Engineer: The target is the CATRA-Associated Small Protein domain-containing protein from Streptomyces, possibly one domain of it: MDLGEAPGSGPVDDDEWSQLRATAVAVMSELKLRELSAQRWSSAAGVLGRLADATASADLAVMTAVIDDLRLLTVIRVKHVDKQPAPREVQERLDVLIASLNARGREPRAAAGPPGGG
The starting binder is a nanobody, numbered here sequentially along its chain: QVQLVESGGGLVQPGGSLRLSCAASGFISSIDVMAWFRQAPGKEREGVSWLNTGTGGTTYVDSVKDRFTISRHNANNTVYLQMNMLKPEDTAIYYCAAFRISYSGGFLDLSRYWGQGTQVTVSS
Where does it sit?

Analyst: On two target helices, around G46 to A56 and R88 to L101, plus the loop residues N102 to R104. Nothing here is measured: the structures and the effects on binding are all computed. In the starting model, binder V33, W50, F99 and I101 line the helix surface around V96 and A99. N52 hydrogen-bonds through its side chain to the backbone of A99 and S100. In CDR3, Y103 lies on G49 and D53, while L108 and L110 cover L48, E92, R93, V96 and L97. Binder E44 and R112 form salt bridges with target R88 and E92.

Engineer: Take G54→A + T55→G + F99→Y + R112→D. G54 has no lasting contact, T55 only grazes R104 to R106, F99 covers V96, and R112 pairs with E92. Does this variant give better affinity than the start?

Analyst: Yes, better predicted affinity, so all four edits carry forward. Y99 still covers V96 and now hydrogen-bonds to E92, a plausible gain from its added hydroxyl. D112, however, puts a negative charge near E92, which looks unfavorable, so the contacts explain the result only partly. G55 just grazes A103 and R104, and A54 touches nothing steadily.

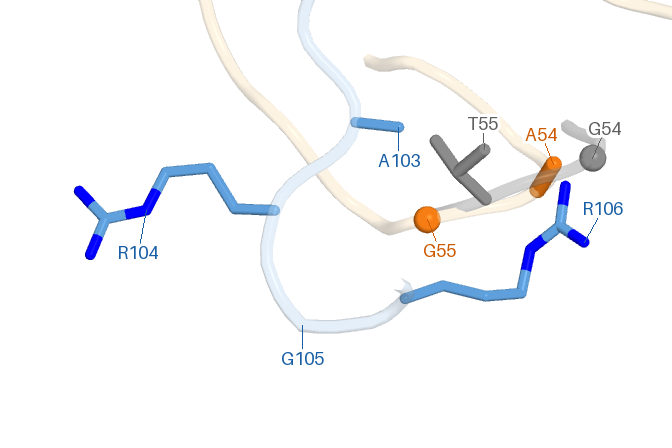
G54→A and T55→G near target A103, R104, G105 and R106, with old side chains gray, new ones orange and target residues blue. Throughout, dashed lines are the polar contacts of just the one model drawn; the text counts only contacts that most of the models share.

Engineer: Next, N52→I + G55→P in CDR2. N52 holds the A99 and S100 backbone and also touches A103; G55 makes only light contact with A103 and R104. Which binds more tightly, variant or incumbent?

Analyst: The incumbent, by a wide margin in the predictions. The variant has no reliably placed interface. Isoleucine cannot replace the amide's hydrogen bonds, which may be part of the reason, though proline arrives at the same time.

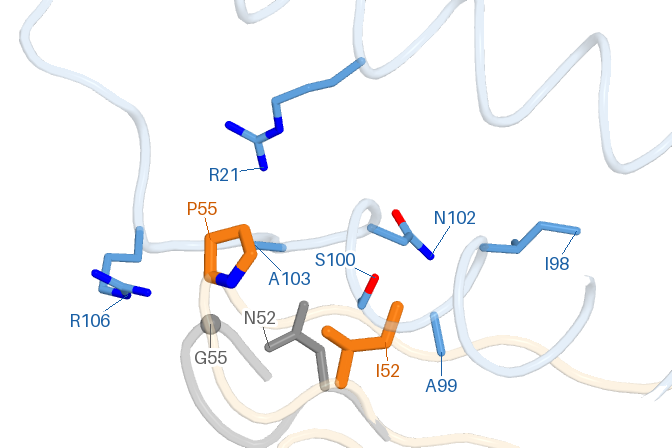
N52→I and G55→P laid onto the earlier pose, near target A99, S100, N102 and A103.

Engineer: N52→D + Y103→R keeps a polar residue at 52. Y103 lies against D53. Predict the consequence for target engagement.

Analyst: Much weaker engagement is predicted, and the incumbent stays. The model cannot place this variant with confidence either. Aspartate swaps a neutral amide for a negative charge, which may not suit the contact with the target backbone. Arginine opposite D53 looks reasonable on charge alone, so the contacts leave its part unclear.

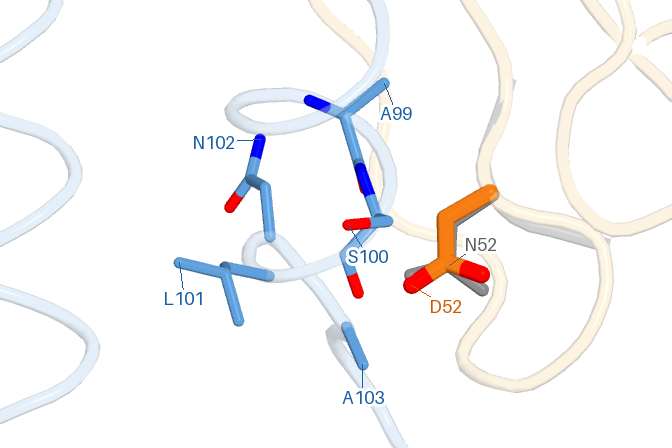
N52→D laid onto the earlier pose, near target A99, S100, L101, N102 and A103.

Engineer: T53→S + F107→R changes one residue in CDR2 and one in CDR3, neither with a steady target contact. What would you expect it to do to the strength of binding?

Analyst: Probably strengthen it; the variant is predicted better and becomes the incumbent. Neither S53 nor R107 gains a steady contact, so the interface offers no explanation.

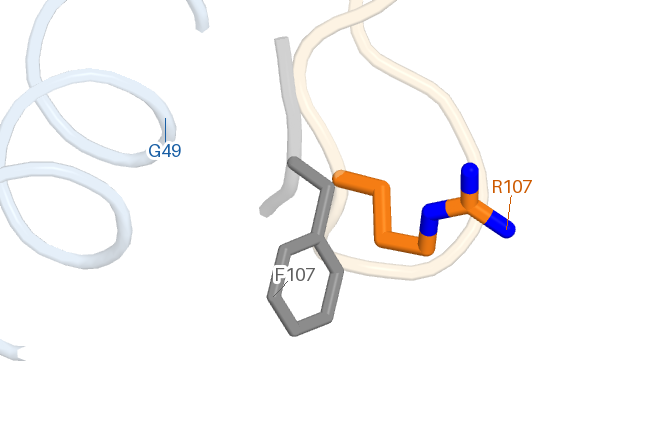
F107→R, with target G49 drawn.

Engineer: Now G55→I + T58→H + Y99→I + I101→F. G55 has no steady contact here, T58 hydrogen-bonds to N102 through its backbone, Y99 bonds to E92 and covers V96, and I101 packs against V96 and L97. Better affinity than the incumbent?

Analyst: No, far poorer predicted affinity, and the edits are dropped. No dependable pose emerges. Isoleucine at 99 could still cover V96 but has no hydroxyl for E92, a likely cost among four simultaneous changes.

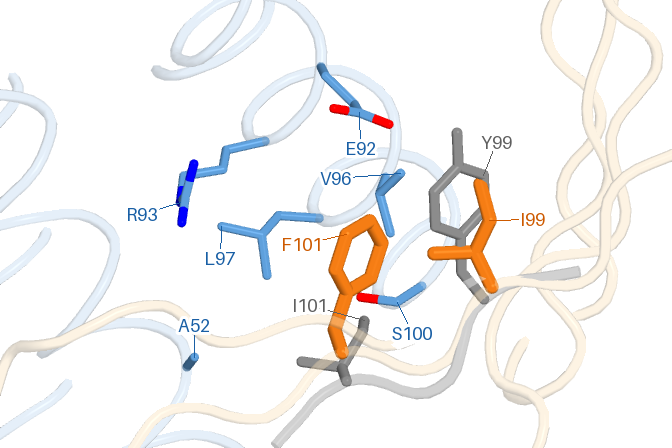
Y99→I and I101→F laid onto the earlier pose, near target E92, R93, V96 and L97.

Engineer: V33→T + G57→Q looks milder. V33 rests on V96, A99 and S100; G57 brushes N102 and R104. Variant or incumbent?

Analyst: The incumbent, and the predicted gap is large. The variant's binding position is left unresolved. Threonine is close to valine in size but more polar, which may suit the V96 and A99 surface less well. The glutamine's share is unknown.

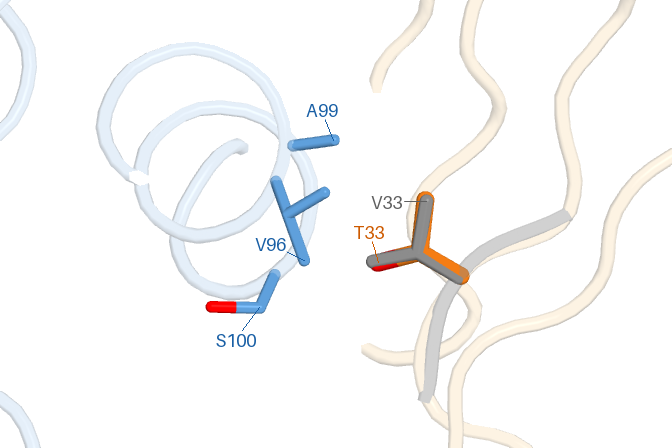
V33→T laid onto the earlier pose, near target V96, A99 and S100.

Engineer: G57→Y + Y99→E puts an aromatic ring at 57 and an acid at 99, where Y99 meets E92 and V96. What happens to engagement?

Analyst: It is predicted to weaken greatly, so the incumbent stands. The binder adopts a different pose, in which E99 forms a salt bridge with target R40 and packs on V78, while Y57 packs on D82. In the original pose, E99 would face E92, and repulsion between the two acids may help displace the binder.

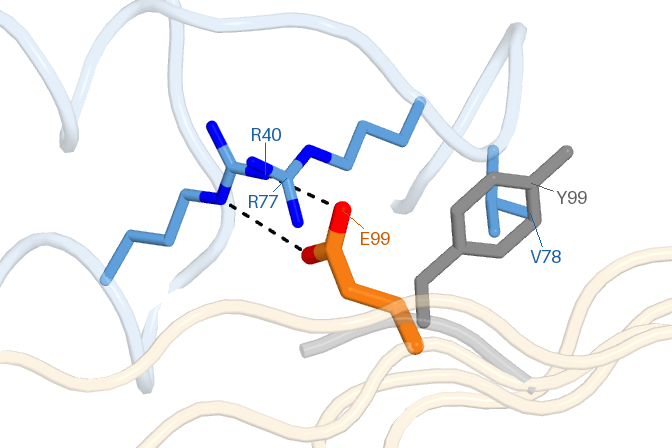
Y99→E near target R40, R77 and V78, with the old binder laid onto the new pose.

Engineer: V33→R + W50→F + G57→E + Y103→T alters several contacts. V33 covers V96, A99 and S100; W50 packs on D95 and A99; G57 grazes N102 and R104; Y103 touches G49, A52 and D53. Your expectation for binding strength?

Analyst: Probably a severe loss, with no trustworthy interface predicted; the incumbent is kept. Arginine brings bulk and charge to the small, largely nonpolar patch that V33 covers, a plausible problem. The separate effects of the other three edits cannot be told.

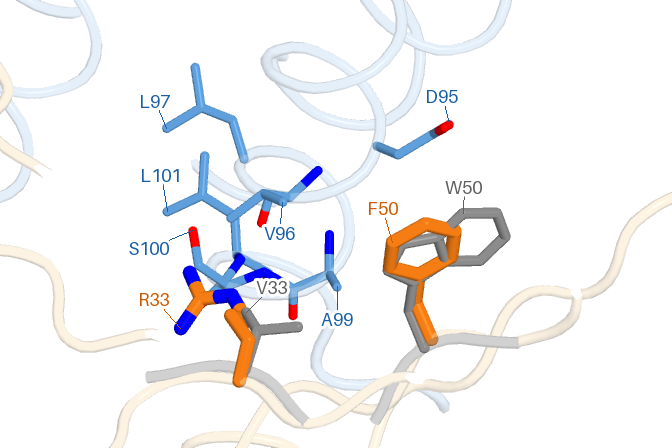
V33→R and W50→F laid onto the earlier pose, near target D95, V96, A99 and S100.

Engineer: Consider S102→L + Y103→S in CDR3. S102 has no steady contact, and Y103 still lies on G49, A52 and D53. Does the pair improve affinity?

Analyst: Yes, better predicted affinity, and both edits carry forward. S103 keeps contact with A52 and D53 and hydrogen-bonds to D53. S104, G105 and G106 also gain backbone hydrogen bonds to D53. The smaller serine may let the loop come closer to that acid. L102 itself has no steady contact, so its role is open.

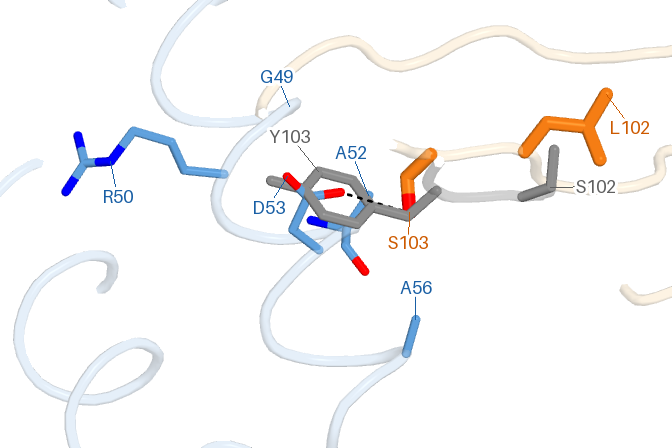
S102→L and Y103→S near target G49, R50, A52, D53 and A56.

Engineer: S103→N + G106→N then tests the same loop. S103 and the G106 backbone both bond to D53. Which is tighter?

Analyst: The incumbent, by a large predicted margin. N103 only grazes D53, N106 lightly touches A45 and G46, and the S104 backbone bond disappears. The added side-chain bulk may keep the loop from closing around D53.

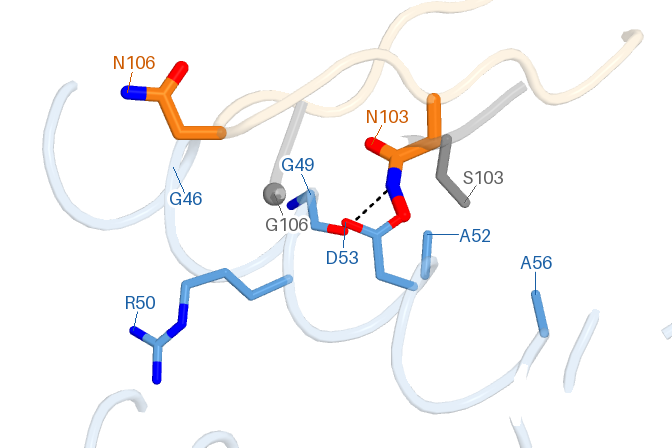
S103→N and G106→N near target G46, G49, A52 and D53.

Engineer: G55→R + I101→D + G105→R + D109→S is more drastic. G55 grazes A103 and R104, I101 packs on V96, G105 bonds to D53 through its backbone, and D109 lightly touches R93. Predict the consequence.

Analyst: Far weaker engagement is expected, with no convincing pose, so the incumbent remains. Aspartate at 101 would set a charge against nonpolar V96, a likely penalty, but the four edits cannot be separated.

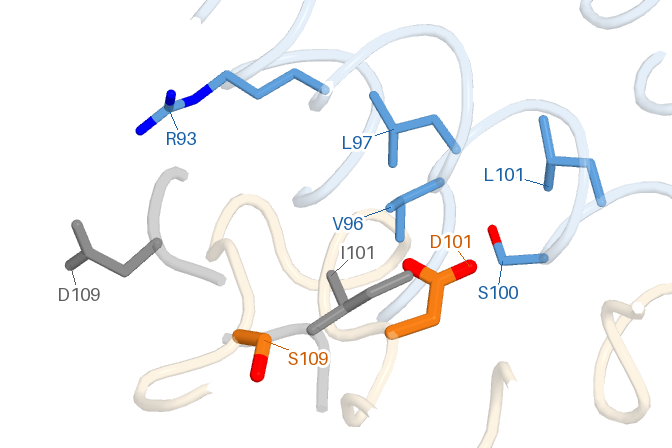
I101→D and D109→S laid onto the earlier pose, near target R93, V96, L97 and S100.

Engineer: V33→M + I101→L + S103→Y + S104→H keeps 33 and 101 nonpolar. V33 and I101 cover V96, with V33 also on A99 and S100; S103 and the S104 backbone hold D53. What does this do to binding?

Analyst: It probably weakens it badly; the model finds no secure placement, and the incumbent stays. Y103 would lose the serine's compactness beside D53. Yet tyrosine occupied 103 in earlier incumbents, so it cannot be called unworkable in itself.

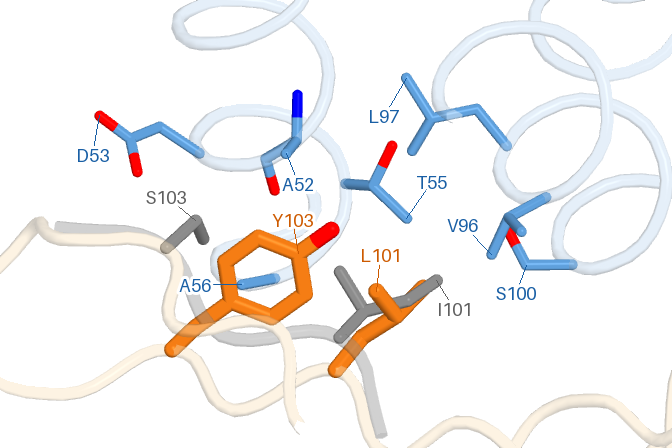
I101→L and S103→Y laid onto the earlier pose, near target A52, D53, V96 and L97.

Engineer: G56→R + T58→F adds larger side chains to CDR2, where G56 brushes A103 and T58 brushes N102. Better affinity?

Analyst: No, much poorer predicted affinity, despite new contacts. R56 packs on A103 and hydrogen-bonds to its backbone, and F58 packs on N102. But the pose shifts, and N52 loses its bond to the S100 backbone. The extra bulk probably costs more than it adds. The incumbent holds.

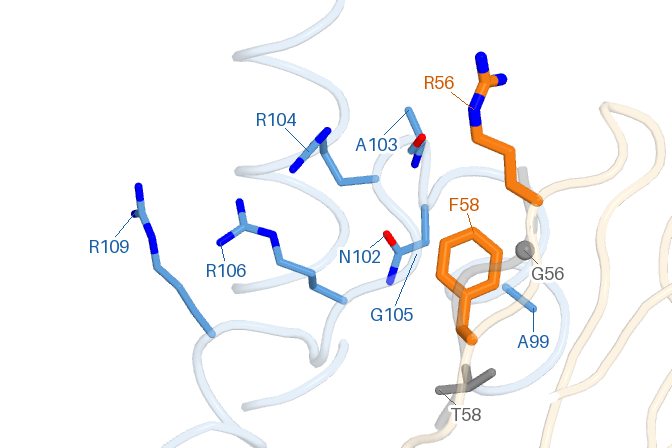
G56→R and T58→F near target N102, A103, R104 and G105.

Engineer: G56→R + G106→N pairs that arginine with a loop edit. G56 only brushes A103; the G106 backbone bonds to D53. Variant or incumbent?

Analyst: The incumbent, again by a large predicted margin, since the variant's interface cannot be modelled with confidence. Both edits put side chains where glycine has none, so crowding is a reasonable suspicion, but not one that can be assigned to either site.

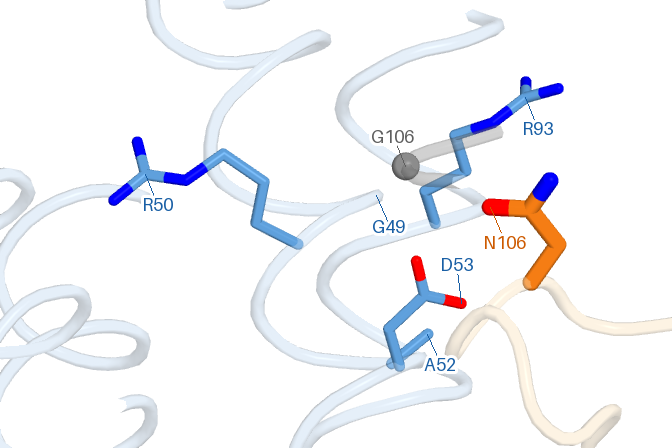
G106→N laid onto the earlier pose, near target G49, R50, A52 and D53.

Engineer: G57→D + Y99→A + G106→A + L108→S trims two contact residues. G57 and G106 make backbone bonds to N102 and D53. Y99 meets E92 and V96. L108 packs on L48, A52, R93 and L97, with a backbone bond to R93. The effect on engagement?

Analyst: Probably much weaker, with no stable interface predicted; the incumbent is retained. Alanine and serine offer far less nonpolar surface than tyrosine and leucine, which likely contributes.

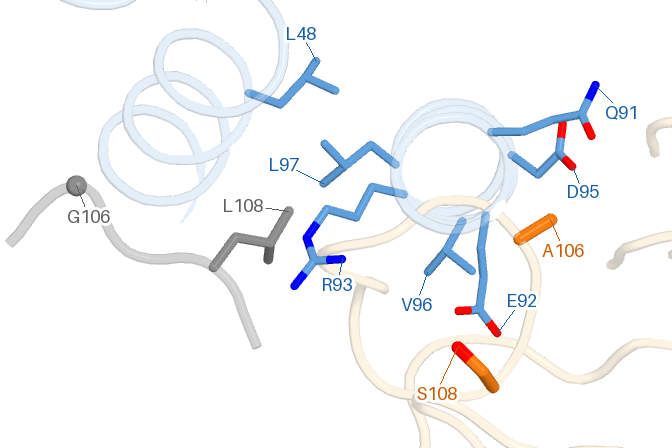
G106→A and L108→S laid onto the earlier pose, near target L48, E92, R93, V96 and L97.

Engineer: S104→N + L108→Y instead enlarges 108. S104 bonds to D53 through its backbone, and L108 fills the space by L48, A52, R93 and L97. What do you expect?

Analyst: A large predicted loss of binding strength, without a credible pose, so the incumbent stays. Tyrosine is bulkier and more polar than leucine and may not fit there, though N104 could also contribute.

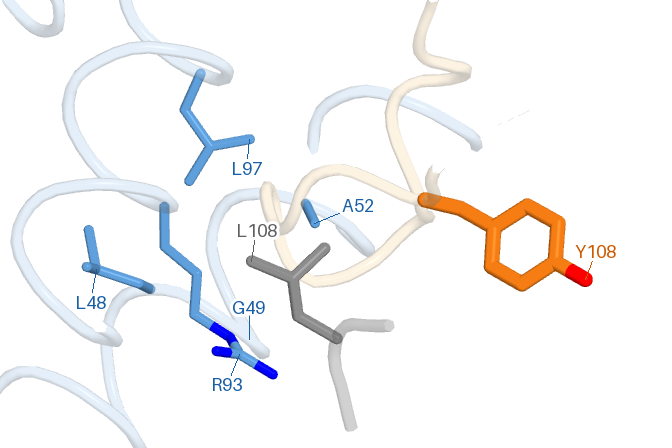
L108→Y laid onto the earlier pose, near target L48, G49, A52, R93 and L97.

Engineer: And G55→L + T58→Q + S103→M + L108→T? G55 and T58 make light contact with the 102 to 104 loop, S103 hydrogen-bonds to D53, and L108 fills its nonpolar site. Better than the incumbent?

Analyst: No, far poorer predicted affinity. L55 packs on A103, Q58 still just grazes N102, and M103 packs on A52, D53 and A56 but loses the hydrogen bond to D53. T108 keeps its backbone bond to R93 and reaches G49, yet gives up L48, A52 and L97. Losing that nonpolar cover is a likely cost.

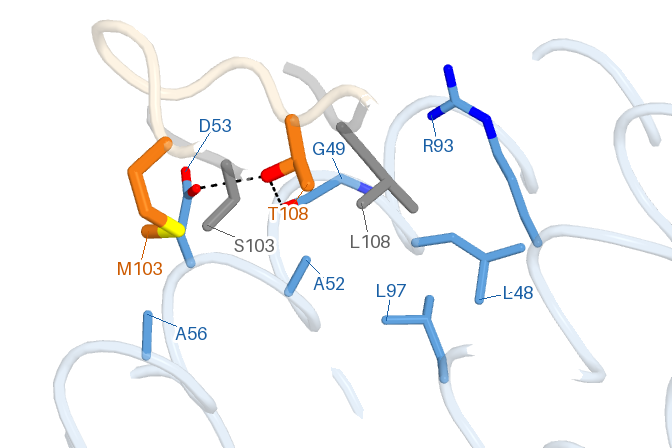
S103→M and L108→T near target L48, G49, A52, D53, R93 and L97.

Engineer: Which design is best overall?

Analyst: The S102→L + Y103→S variant, which also carries the six earlier accepted edits. It is predicted to bind far better than the start, with moderate confidence in its interface: QVQLVESGGGLVQPGGSLRLSCAASGFISSIDVMAWFRQAPGKEREGVSWLNSAGGGTTYVDSVKDRFTISRHNANNTVYLQMNMLKPEDTAIYYCAAYRILSSGGRLDLSDYWGQGTQVTVSS

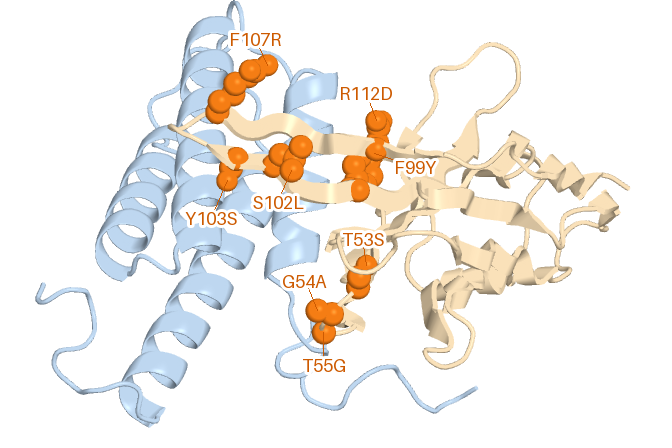
The whole final complex, target pale blue and binder pale orange, with side chains that differ from the start as orange spheres.

Engineer: So what does this target want from a binder?

Analyst: The predictions favor a nonpolar core on the V96 and A99 helix face: V33, W50 and I101, with L108 and L110 alongside. Threonine, arginine and methionine at 33 all appear in losing variants, as do serine, tyrosine and threonine at 108. At 52, a neutral amide that can bond to the A99 and S100 backbone is favored over isoleucine or aspartate. At 99, an aromatic ring with a hydroxyl covers V96 and reaches E92; isoleucine, glutamate and alanine all occur in losing variants.

Around D53, the favored loop is compact: serine at 103, then S104, G105 and G106 bonding through their backbones. Avoid bulk at 105 and 106, and be wary of filling the glycines at 55 to 57, where every larger residue tried sits in a losing variant. E44 pairs with target R88 and is worth keeping, though it is never varied, and neither is L110. Since edits always come in groups, these are preferences, not proven single-residue effects. The gains that come with R107 and D112 remain unexplained by contacts.